# Designing a minibinder against a Chloroflexota peroxiredoxin

The target was a peroxiredoxin from Chloroflexota.

Target sequence: MTALQIGDPAPLIFGTTRNGEPYLEDPQGVRHILLLAFFKESCAASRRILPALERLHQAYRTDHWRLLGIGQDPPETLQEMARKFQISFPLIADRDFQTSRSYRLTHVPTLFLISPGGQIQRILIGFHREELEDLSRTLARSLSQEPQPITQAEDPPLQPA

Starting binder sequence: SEDRKLDLKEAIEELEAIARLAKRVIEYHEANKDEGKKAEKTFPFNTMVLIMKVMRTLRNYLN

A model of the two together, with the target as the first chain:
Amino acid sequence: MTALQIGDPAPLIFGTTRNGEPYLEDPQGVRHILLLAFFKESCAASRRILPALERLHQAYRTDHWRLLGIGQDPPETLQEMARKFQISFPLIADRDFQTSRSYRLTHVPTLFLISPGGQIQRILIGFHREELEDLSRTLARSLSQEPQPITQAEDPPLQPA
Amino acid sequence: SEDRKLDLKEAIEELEAIARLAKRVIEYHEANKDEGKKAEKTFPFNTMVLIMKVMRTLRNYLN
Repeated sequence: MTALQIGDPAPLIFGTTRNGEPYLEDPQGVRHILLLAFFKESCAASRRILPALERLHQAYRTDHWRLLGIGQDPPETLQEMARKFQISFPLIADRDFQTSRSYRLTHVPTLFLISPGGQIQRILIGFHREELEDLSRTLARSLSQEPQPITQAEDPPLQPA
Repeated sequence: SEDRKLDLKEAIEELEAIARLAKRVIEYHEANKDEGKKAEKTFPFNTMVLIMKVMRTLRNYLN
């Protein structure tokens, strides 16, 4: 019952869309880069990371990757967060923490960068400015695009999960 | 948002991917059956998603 590590296959993703519809995805069947962001509305570090993730989503507009937010909140709370933070990437409510448990989460926010075919390449825990900027550079390099900054000067260098 | 006309080869490939997903869902259920009623609640939703994917593939082929 140990935490997932780099190189591990990414587990199935279950949940409910903001419209109340069931959601199921197998990262091992996905043919593009996938970034998963686990978060919770009541978590301050989660709220800080969402605007940076939206900037990341807007920076590299291509079909060669997808960002998916997985919230430990009801769908209606996710709708409110999407409006408040102007989130344009998909948000999935994690039904009874099933996906969070499969991913062996110890903290939120936690990010998983997943290669095409479903292998975990990177795990980021908490809000960590330098690691987020390095994630942006890594993604840009994989997409053959110019790296874009996603954090702001007023962000702390670290906000623990 | 994957509505488009499929030829037979494309439809078969999609159905094969859905079958692999179904196998993964079955493996997940077997691995978590000791979680009681939570595991039971997940299985009908996963089955519905799988059925909806099949229906979409068939619609896109027959259209």

Nothing was measured in a laboratory: every structure and outcome here is a computational prediction.

## 1. K41E

The starting design served as the first template. K41E reversed a charge in the binder's second helix, where Lys41 had no assignable partner because the template could not be placed reliably on the target. Predicted binding was about the same. The variant's placement was also uncertain, and the change was not kept.

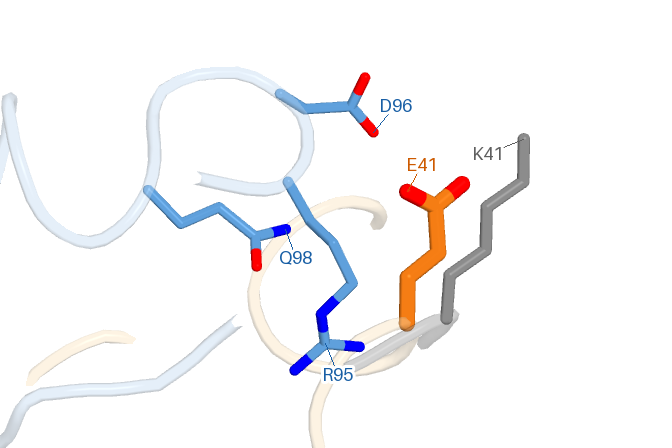
K41E near target Arg95, Asp96 and Gln98, with the old side chain in gray, the new one in orange and target residues in blue. Here and below, any dashes link polar atoms that lie close in one sampled model; the text counts only contacts that most of the models share.

## 2. L50M

Binder Leu50, in helix 2 and without established contacts, was replaced by methionine. Predicted binding weakened, and the template stayed. No dependable arrangement emerged to show why a branched side chain did better than a flexible one.

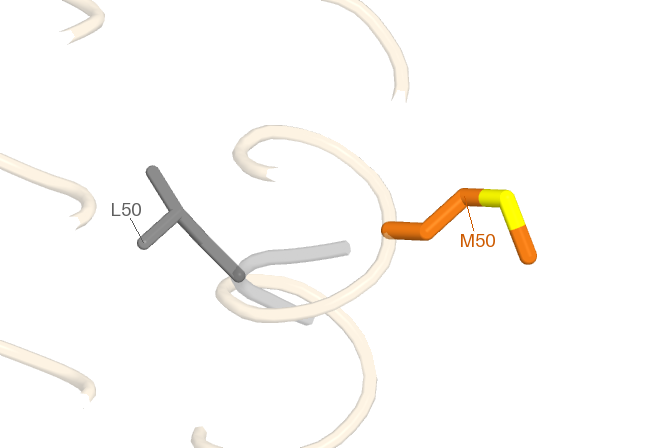
L50M, with the old binder laid onto the new pose and no target residue close enough to draw.

## 3. L8K

In helix 1, L8K put a charged side chain in place of the binder's hydrophobic Leu8, whose partners were unknown. This made no appreciable difference to predicted binding. The complex remained ill defined, and leucine was retained.

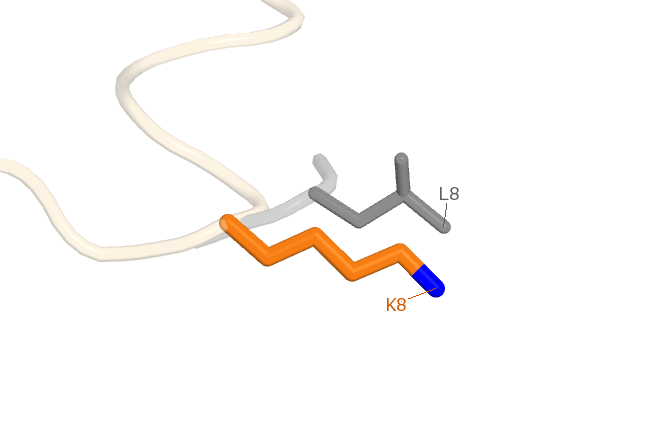
L8K, with no target residue near enough to show.

## 4. L21R

L21R introduced a long, positive side chain at binder Leu21, a helix 1 residue with no defined contacts. The variant was predicted to bind more weakly and was dropped. Losing a hydrophobic surface may have mattered, but there was no trustworthy pose to confirm it.

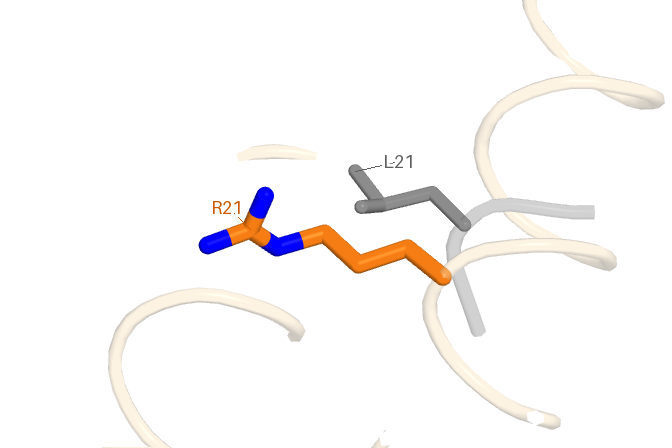
L21R, with the old binder superimposed on the new pose and no target residue nearby.

## 5. Y28M

Methionine replaced the binder's Tyr28, another helix 1 residue whose partners could not be assigned. Weaker predicted binding followed, so tyrosine stayed. The broad aromatic ring may have offered something methionine could not, although the variant's uncertain placement left this open.

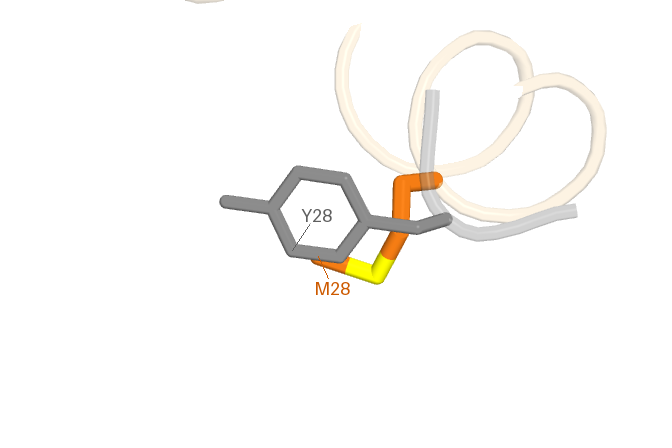
Y28M, with the old binder overlaid on the new pose and no target residue in range.

## 6. R24H

R24H exchanged binder Arg24, in helix 1 and with no identifiable partner, for a shorter, mostly neutral ring. Binding was predicted to be weaker, and the change was discarded. No reliable contacts appeared, so lost charge or reach was only a possible cause.

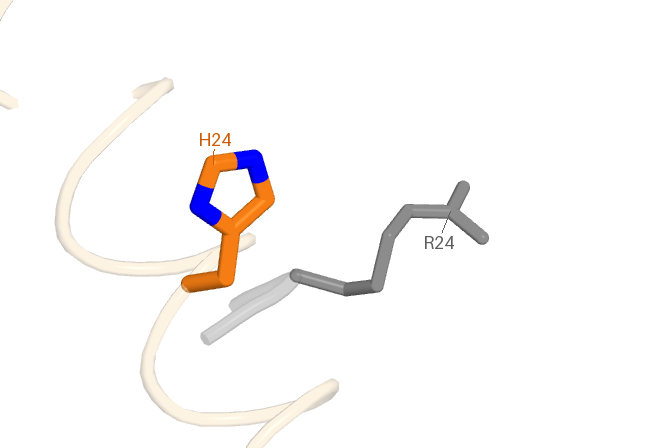
R24H, with the old binder laid onto the new pose and no target residue close by.

## 7. F45M

Binder Phe45, in helix 2, had no settled contacts when it was changed to methionine. Predicted binding held roughly level. Met45 lay against target Pro22 in the model, a reasonable nonpolar pairing, but it brought no clear advantage and the template kept phenylalanine.

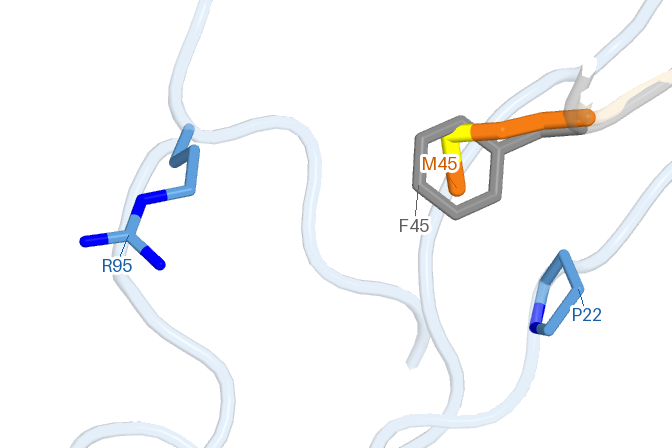
F45M beside target Pro22 and Arg95.

## 8. R24Y

R24Y placed a neutral aromatic side chain at binder Arg24, whose contacts were still undefined. The prediction was for weaker binding, and arginine remained. This variant also lacked a dependable pose, though the result agreed with R24H in suggesting that a ring could not stand in for a flexible, positive side chain.

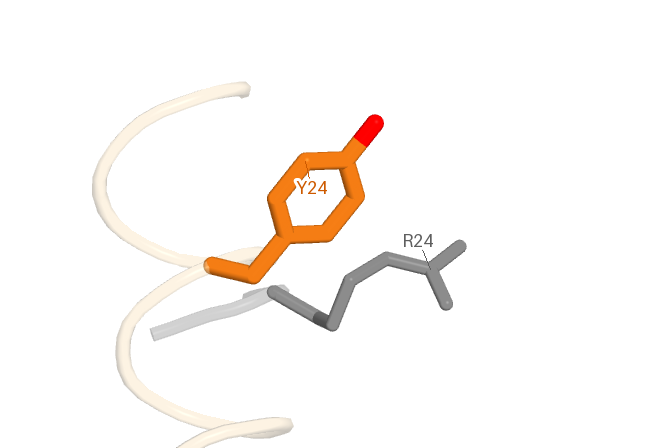
R24Y, with the old binder superimposed on the new pose and no target residue within drawing distance.

## 9. K9E

K9E reversed the charge of binder Lys9, early in helix 1 and without a known partner. Predicted binding became weaker, so the template was unchanged. The variant could not be placed securely, and no contact explained the loss.

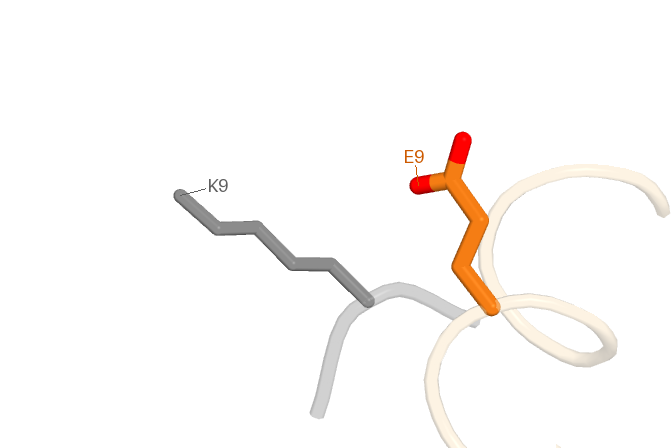
K9E, with no target residue close enough to appear.

## 10. V25M

The binder's compact Val25, in helix 1 and with unresolved contacts, was changed to the longer methionine. This weakened predicted binding and was not adopted. The position may have had little room to spare, but the pose was too uncertain to tell.

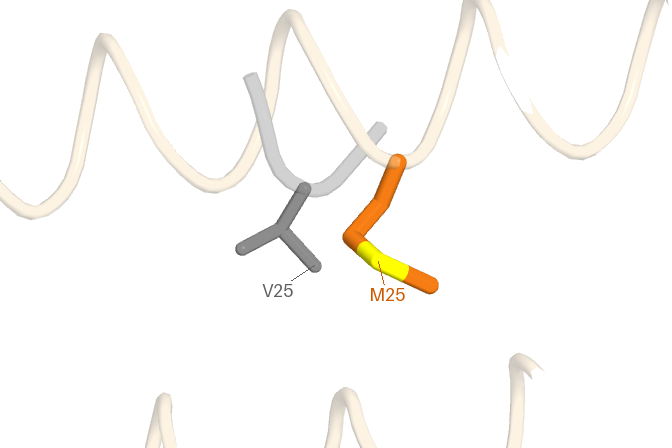
V25M, with the old binder overlaid on the new pose and no target residue near it.

## 11. N46L

N46L swapped the polar amide of binder Asn46, in helix 2 and without assignable contacts, for a hydrocarbon side chain of similar size. Predicted binding was far stronger, and the variant became the template.

The binder now took up a well-defined position, with Leu46 packed against target Phe14. An amide is costly to bury without hydrogen-bond partners, whereas leucine readily covers an aromatic ring. The change probably completed a hydrophobic face on helix 2 and so helped to anchor the binder.

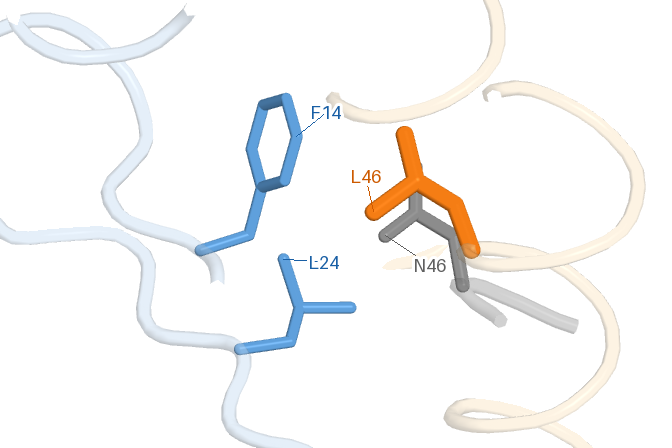
N46L with target Phe14 and Leu24.

## 12. E16K

E16K reversed the charge of binder Glu16, a helix 1 residue that made no persistent contact with the target. The variant was predicted to bind about as well as the new template and was not carried forward.

Lys16 found no regular partner either. Elsewhere, binder Val25 and Leu50 lost their packing against target Leu24, as did binder Thr42 against target Gln98, suggesting that these contacts could loosen at little cost.

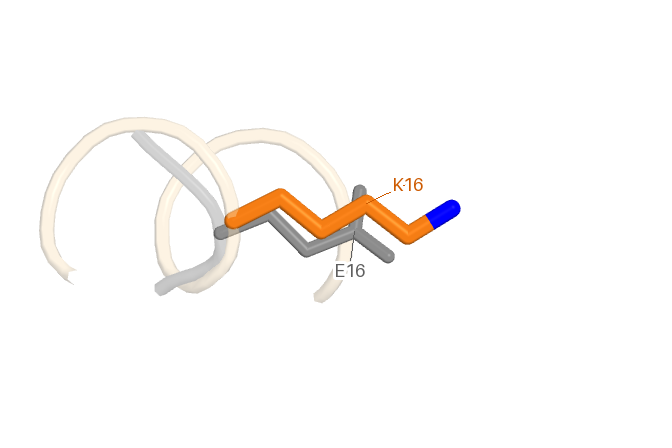
E16K, with no target residue in drawing range.

## 13. P44A

Alanine replaced binder Pro44, which sat in helix 2 without consistently touching the target. Predicted binding grew stronger, and P44A joined N46L in the template.

Ala44 likewise made no lasting contact, and binder Val25 ceased to pack against target Leu24, so the contacts did not explain the gain. Proline lacks the backbone hydrogen-bond donor that a helix uses, while alanine favors helices. The change may therefore have steadied the segment carrying binder Phe45 and Leu46.

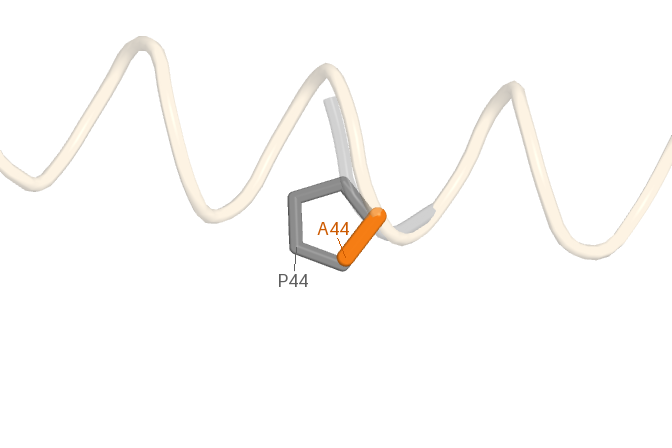
P44A, with no target residue near enough to draw.

## 14. T42K

T42K put lysine at binder Thr42 in helix 2, which rested against target Phe14 and formed hydrogen bonds with target Arg95 and Gln98. The result was far weaker predicted binding, and threonine was kept.

Lys42 packed against target Phe14 and Gln98 and still hydrogen-bonded to the latter, but the bond to Arg95 was gone. Binder Lys38 also lost its salt bridge to target Asp96, and binder Phe45 its packing against target Arg95. A long, positive side chain near that arginine probably disturbed the whole polar cluster.

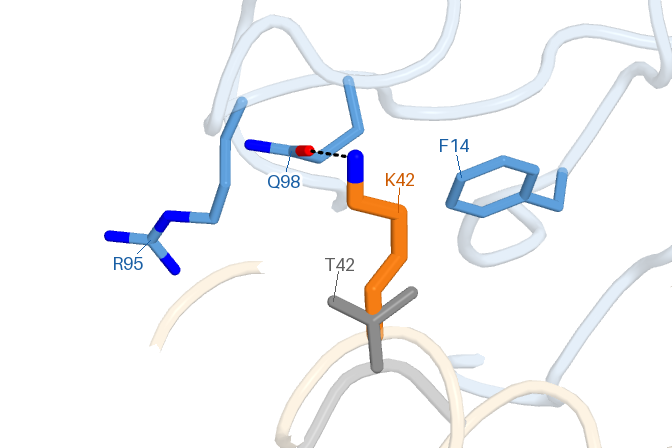
T42K among target Phe14, Arg95 and Gln98.

## 15. L46H

Binder Leu46, which lay against target Phe14 and Leu24, was changed to histidine. Predicted binding weakened sharply, and the template retained leucine.

The binder no longer had a reliable position on the target. Histidine is polar, like the original asparagine, and the poor showing of both suggested that this patch called for a nonpolar partner.

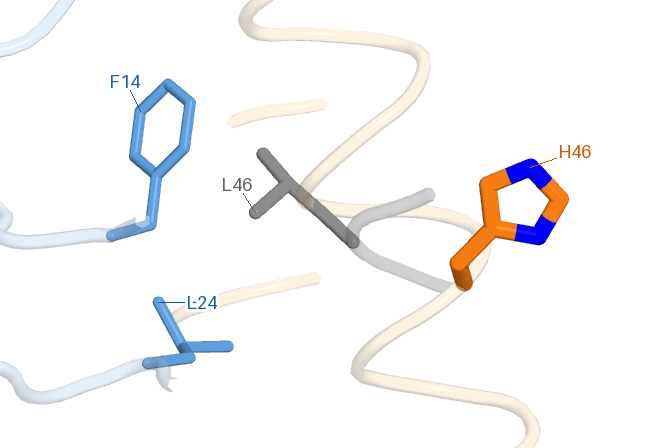
L46H with target Phe14 and Leu24, the variant laid onto the earlier design's pose.

## 16. R24W

R24W introduced tryptophan at binder Arg24, which in this template packed against target Leu12 and Asp26 and formed a salt bridge with the aspartate. Binding was predicted to be much weaker, so arginine stayed.

The variant's placement became uncertain. Arginine can lay its hydrocarbon stem against a leucine while its charged tip pairs with a carboxylate. Tryptophan cannot supply that combination, a shortcoming that may also have accounted for the results with histidine and tyrosine.

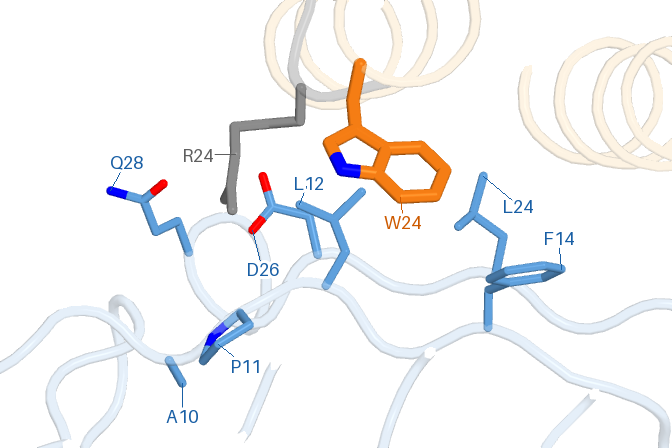
R24W with surrounding target residues, including Leu12, Phe14, Leu24 and Asp26.

## 17. M55A

M55A trimmed binder Met55, a helix 2 residue with no sustained target contact, to alanine. Predicted binding was essentially unchanged, and the change was not kept. Ala55 had no steady partner either, consistent with a position outside the interface.

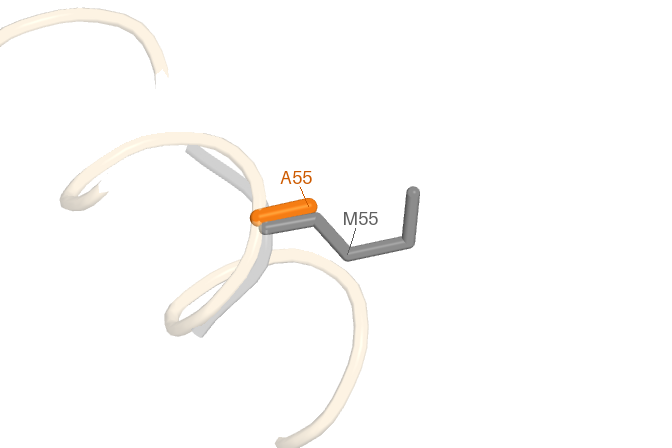
M55A, with no target residue close enough to show.

## What the target wants from a binder

The best design carried N46L and P44A. It had a confidently modelled interface and was predicted to bind far more strongly than the starting design.

Final binder sequence: SEDRKLDLKEAIEELEAIARLAKRVIEYHEANKDEGKKAEKTFAFLTMVLIMKVMRTLRNYLN

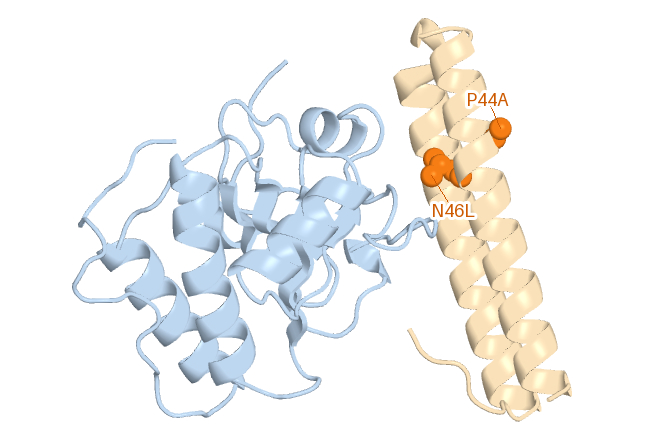
The final complex, with the target in pale blue, the binder in pale orange and the side chains changed by P44A and N46L as orange spheres.

The predictions favored a hydrophobic face covering target Leu12, Phe14, Pro22 and Leu24, all in loops. The clearest preference was for nonpolar leucine at binder position 46, against target Phe14 and Leu24. Around it, binder Phe45, Met48, Val49 and Met52 covered target Pro22, binder Leu21, Val49 and Leu50 met target Leu24, and binder Tyr28 lay against target Leu12 and Phe14. The leucines at binder positions 21 and 50 and the tyrosine at 28 each outperformed a replacement, though only in the poorly placed starting design.

Polar partners complemented this face. The predictions favored arginine at binder position 24, paired with target Asp26, and the small, hydrogen-bonding threonine at 42, facing target Arg95 and Gln98. Binder Lys38 bridged to target Asp96 despite lying near the like charge of target Arg101, but was never varied. At binder position 44, helix-friendly alanine was preferred to proline even without a steady contact.

By the same predictions, the binder should avoid polar side chains at 46, rings at 24 and lysine at 42. Glutamate at 9 and methionine at 25 were also disfavored, for reasons the contacts did not reveal.